# Side-chain swaps in a minibinder against a YCII-related protein

The target was a YCII-related domain-containing protein from Actinomycetes, possibly represented here by a single domain. Its binding site combined helices, a strand and neighboring loops.

Target sequence: MKYFAVSYDYNPSNPIIAQARPKHREFIGALHAKGQVCGSGPFTDSKGGALIVLQFEDESVEVAQVIEIMDQDPFYTEGAVTARAFREWNPVINSF

Starting minibinder, 66 residues: MLTEDERERLRGHLVGLRRLRANIEAEKRRLAAELGREEYERKARALDAILARSDREYAEILRALS

Predicted starting complex, target first:
């Protein structure tokens, strides 16, 4: 199992975020239905943004493939996400 | 004519693209340290395609801000 941490920067007050949220939920929900989402949600501090933890049984998946998948997220395609970071992650202690 | 709010959003996107570039360059360094030349070149190709798209987007934003 390979794991990836994806972080988004966005302004939670941006109306594009509220408008795109239903389609974003559908996008993440589809990944979750494939077993590819460990957890996903917004940060609750004043900076905002989100953390999305992904998993893949196919250990040939690399950061490039994760970027290509997440390029389809409505939060990104509609221009609301100002920065993203993608990191392979090893959950040494893992409750997923 | 771009508003000041639009300019600020575009400047934020430039920062985001520089951060993504740094993320991809770090991944390429990791792959280069772990793989032989042929295998590295195969796996880096996808990352290089992303960098090329990112570079075009970066240039477009610079033009819009000029």

Two binder helices met the site. In the starting design, helix 1 lay against target V63, I67 and F86, while helix 2 covered target A64 and I67 and formed salt bridges with target E62 and E68.

All structures and effects described here were computed predictions, assessed at the interface, and none was measured. Each variant made one swap in the parent sequence, meaning the best design up to that point. Residues belong to the binder unless marked as the target's.

## 1. S54D

S54, a helix 2 serine with no stable target contact, became aspartate. The predicted effect was strongly positive, and D54 entered the parent sequence. The aspartate found no steady partner either, and R53 lost its salt bridge to target E68, so the contacts did not explain the gain.

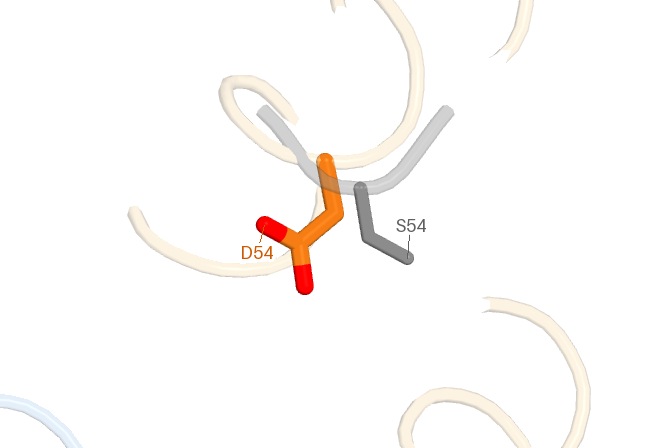
S54D, with the old side chain gray and the new one orange; target residues, blue in other close-ups, are too distant to appear. The close-ups each come from a single predicted structure, whose polar contacts are dashed; some don't hold up in repeat predictions, and the text doesn't count them.

## 2. R19N

Asparagine replaced R19 of helix 1, which formed a salt bridge with target D9 and rested on target A83. Predicted binding was greatly reduced, and the swap was dropped. N19 kept the A83 contact and hydrogen-bonded to the target T82 backbone, but the bridge vanished, and N23 moved its backbone hydrogen bond from target F86 to R84. A short polar side chain may have covered this strand poorly.

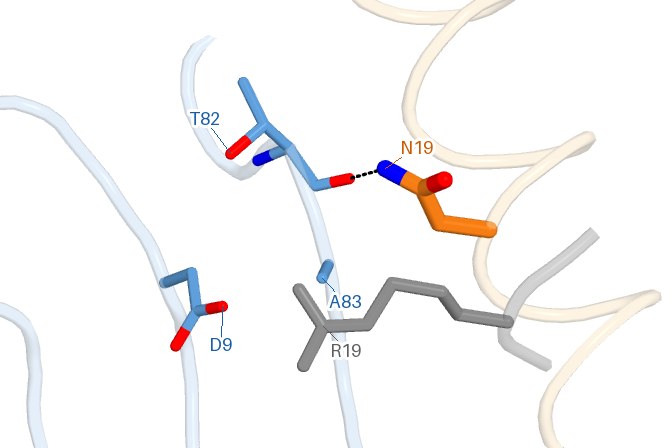
R19N with target D9, T82 and A83.

## 3. L20Q

L20 on helix 1, which lay against target I67 and F86, was changed to glutamine. The calculation favored the swap, and it was carried forward. Q20 hydrogen-bonded to target D71 and R84. Further along the helix, R9 gained contacts with target I16 and E78, and H13 bonded to the target Y76 backbone. These additions apparently outweighed the lost links from R19, N23 and I24 to target D9, F86 and I67, respectively. An amide can both donate and accept hydrogen bonds, which probably suited the neighboring acid and base.

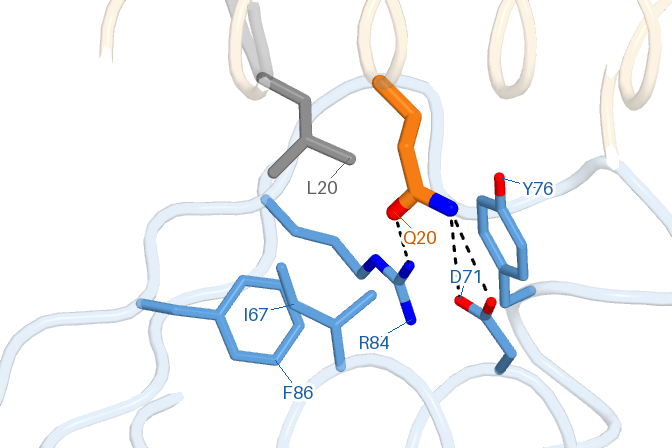
L20Q among target I67, D71, Y76, R84 and F86.

## 4. E27R

E27 on helix 1 rested against target V63, and arginine reversed its charge. The variant was strongly disfavored by the calculation and set aside. It could not be placed reliably on the target, leaving no contacts to interpret.

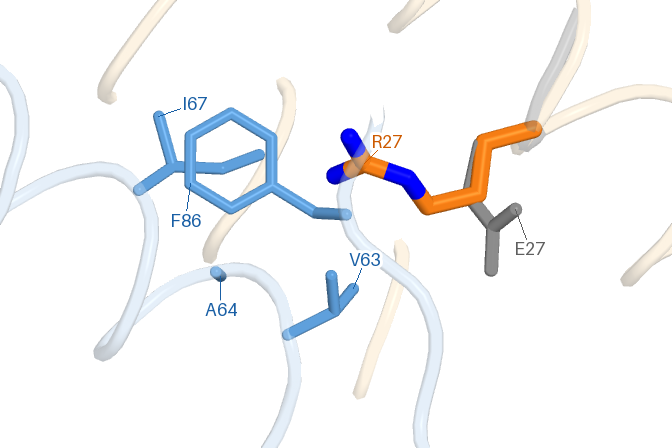
E27R laid onto the parent's pose, with target V63, A64, I67 and F86.

## 5. K43V

Valine replaced K43 of helix 2, which lay along target E62 and formed a salt bridge with it. The predicted effect was negative, so lysine stayed. V43 only grazed that glutamate, probably because it lacked both the reach and the positive charge.

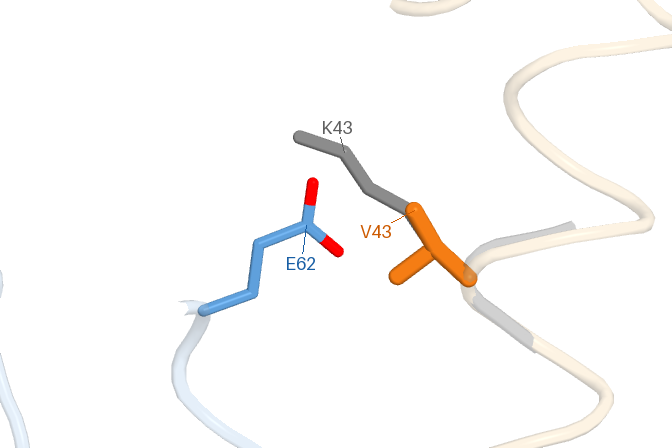
K43V beside target E62.

## 6. G16S

G16 on helix 1, in faint contact with target Y76 and V81, became serine. This was predicted to be highly deleterious and was not kept. S16 pressed against target Y76, and R19 gained a hydrogen bond to the target T82 backbone. Despite the added contacts, even a small side chain may have crowded the helix's approach.

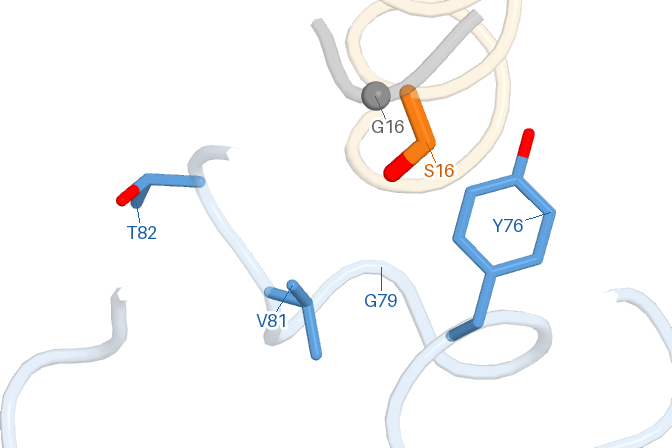
G16S with target Y76, G79, V81 and T82.

## 7. E27F

E27, the helix 1 neighbor of target V63, was swapped for phenylalanine. Predicted binding fell sharply, and the parent sequence stood. The binder adopted a different pose, with F27 against target A64. Together with the arginine result, this suggested that the original arrangement depended on glutamate's charge or smaller size.

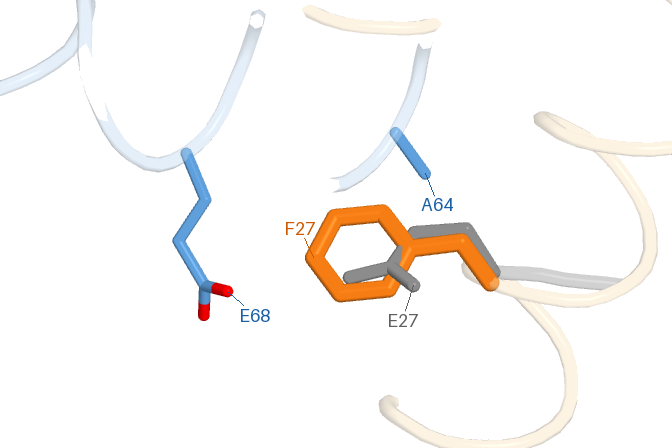
E27F with target A64 and E68, the parent binder laid onto the new pose.

## 8. L17E

Glutamate replaced L17, a helix 1 residue that brushed target Y76. The calculation strongly disfavored it, and leucine remained. E17 touched that tyrosine just as lightly, but Q20 lost its hydrogen bond to target D71 and H13 its contact with target T77, while I24 regained target I67. The new charge may have unsettled the nearby polar contacts.

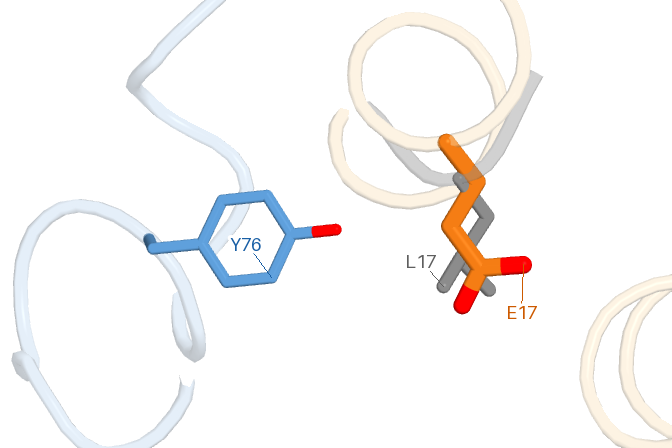
L17E beside target Y76.

## 9. A46I

A46 on helix 2, which scarcely reached target A64, was enlarged to isoleucine. The predicted effect was large and negative, and the swap was discarded. I46 made fuller contact with target A64, but its branched bulk may have been too much for the space between the helices.

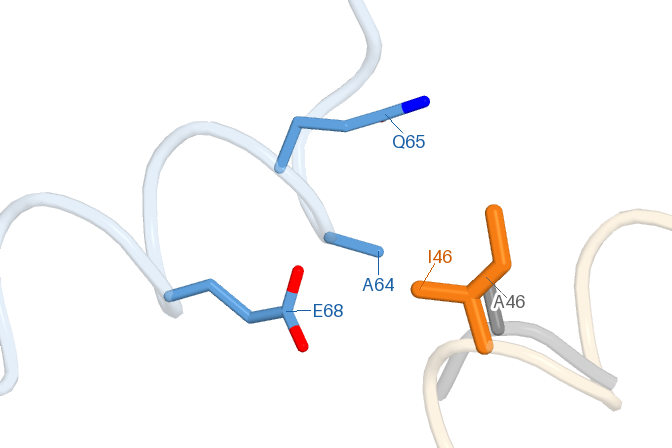
A46I with target A64, Q65 and E68.

## 10. R53H

R53 on helix 2, by now only marginally in contact with target E68, became histidine. The swap was predicted to be strongly deleterious, so arginine was retained. No dependable binding pose emerged. Arginine's length and charge may have mattered beside this acidic surface, although its slight contact did not establish that.

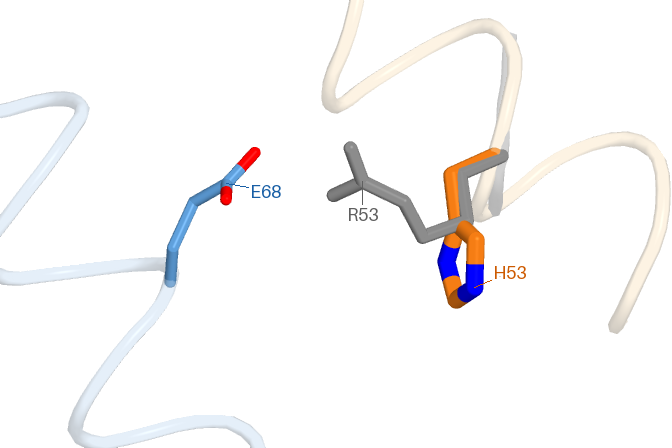
R53H laid onto the parent's pose, beside target E68.

## 11. L47M

Methionine replaced L47, which sat against target A64 from helix 2. Although chemically conservative, the swap was heavily disfavored by the calculation and left behind. The binder's placement became uncertain, so the cause was unclear; leucine's branched shape may have fitted better than a flexible chain.

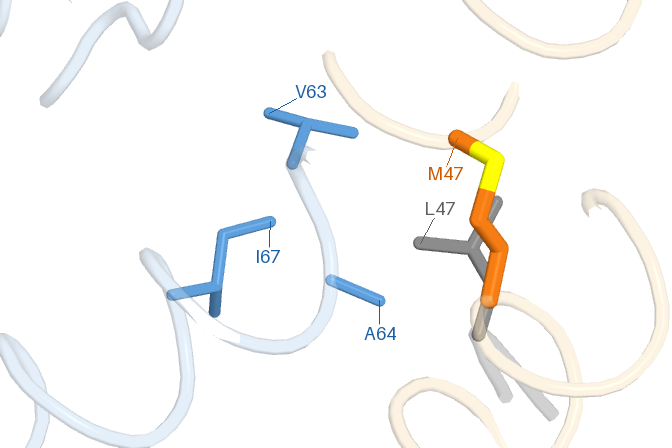
L47M with target V63, A64 and I67.

## 12. G12S

G12 on helix 1 lightly touched G79 in a target loop and was changed to serine. Predicted binding was much reduced, and glycine stayed. S12 lay against that loop residue, while R19 gained packing and a backbone hydrogen bond at target T82. As at position 16, the close approach may have left little room for a side chain.

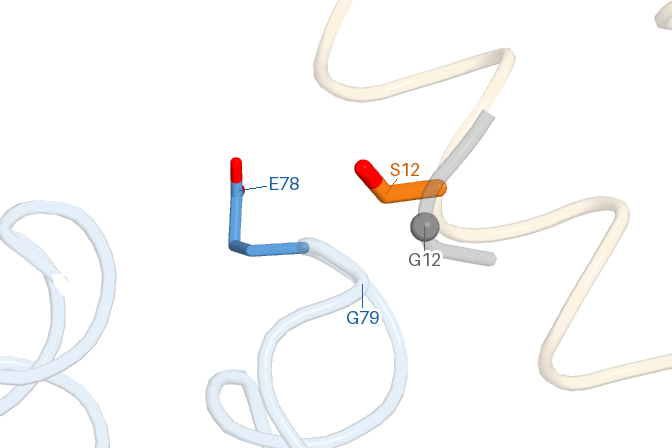
G12S beside target E78 and G79.

## 13. N23F

N23 on helix 1, hydrogen-bonded to the target R84 backbone, became phenylalanine. The swap was predicted to be beneficial and joined the parent sequence. F23 gave up the hydrogen bond and settled against target I67, A85 and F86. R19 also gained contact with target T82, and I24 with target I67. Covering this hydrophobic patch was probably worth more than the polar bond.

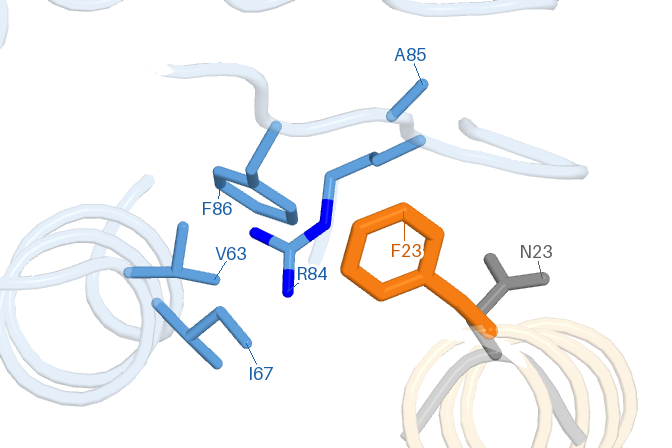
N23F among target V63, I67, R84, A85 and F86.

## 14. R19K

Lysine replaced R19, which now lay across target T82 and A83. Predicted binding was essentially unchanged, and the parent sequence kept arginine. K19 made the same contacts, suggesting that arginine's guanidinium group was dispensable here.

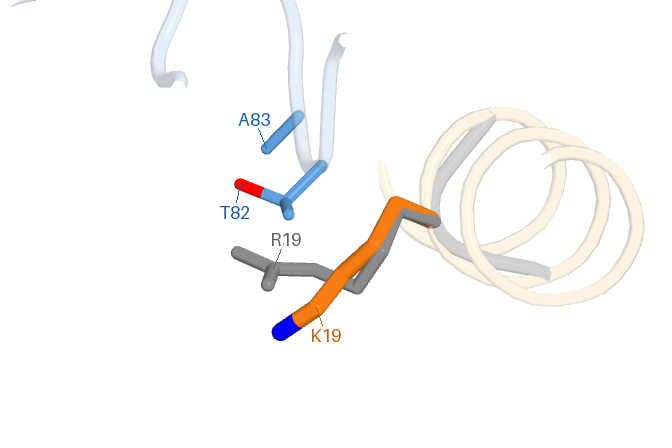
R19K beside target T82 and A83.

## 15. V15G

V15 on helix 1, which skimmed target T82, was cut back to glycine. The swap was predicted to be about neutral and was not adopted. G15 remained in marginal contact with that threonine, so the valine side chain probably contributed little.

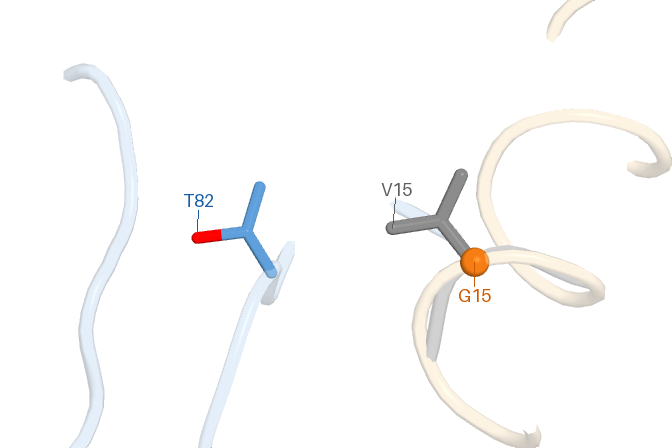
V15G beside target T82.

## 16. R19L

R19, resting on T82 and A83 of the target strand, was swapped for uncharged leucine. The calculation showed no clear preference, and arginine stayed. L19 preserved both contacts, and V15 closed against target T82. With the lysine and asparagine results, this suggested that aliphatic surface mattered more than charge, although asparagine was tested in an earlier parent sequence.

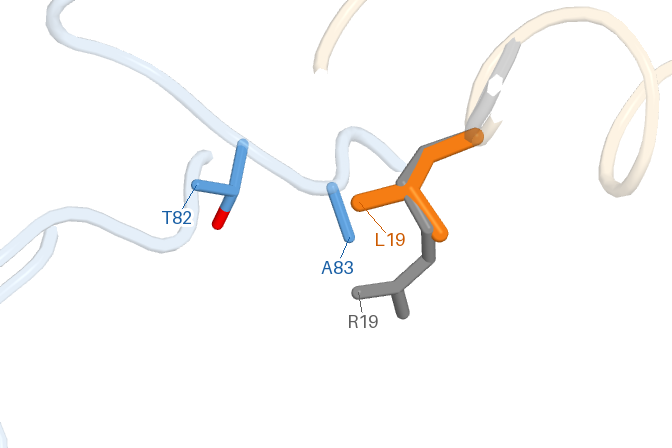
R19L beside target T82 and A83.

## 17. F23Q

Glutamine replaced F23, the helix 1 ring covering target I67, A85 and F86. Predicted binding was reduced, and phenylalanine was kept. Q23 hydrogen-bonded to the target R84 backbone as asparagine had, while R19 lost contact with target T82 and I24 with target I67. This reversal supported the inference that the patch preferred a hydrophobic ring to an amide.

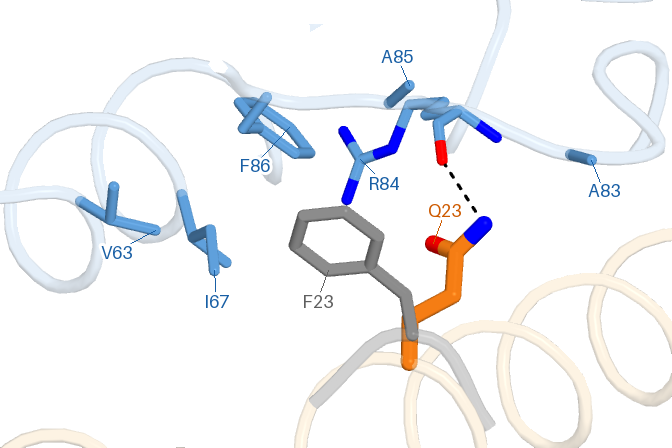
F23Q among target V63, I67, A83, R84, A85 and F86.

## The best design and what the target favored

The best design carried S54D, L20Q and N23F. It was predicted to be far better than the start, with a confidently modelled interface.

Final sequence: MLTEDERERLRGHLVGLRRQRAFIEAEKRRLAAELGREEYERKARALDAILARDDREYAEILRALS

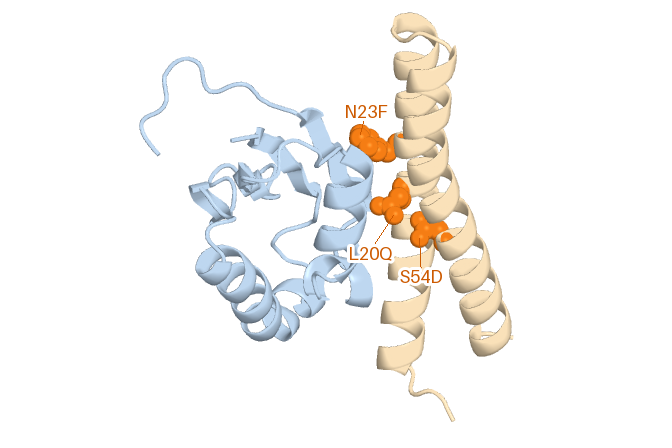
The final complex, with the target pale blue, the binder pale orange and side chains that differ from the start as orange spheres.

On helix 1, the predictions favored an amide at position 20 to bond with target D71 and R84, and a hydrophobic ring at 23 over target I67, A85 and F86, with I24 alongside. R9 and H13 extended the interface to target I16, Q19 and Y76 through E78, though neither was varied. Position 19 accepted arginine, lysine or leucine, and position 15 tolerated losing its side chain.

On helix 2, they favored leucine at 47 against target A64, lysine at 43 and arginine at 53, the last two pairing with target E62 and D71 in the final model. The untested R42 and I50 added a salt bridge and packing, respectively. Aspartate was strongly preferred to serine at 54 for unexplained reasons, despite ending up near the like charge of target D71.

The predictions argued against enlarging G12, G16 or A46, placing an acid at 17 or asparagine at 19, and exchanging E27 for arginine or phenylalanine. Overall, they favored small residues where the chains approached closely, hydrophobic cover on the nonpolar patch, and long polar or basic side chains reaching the target's acids.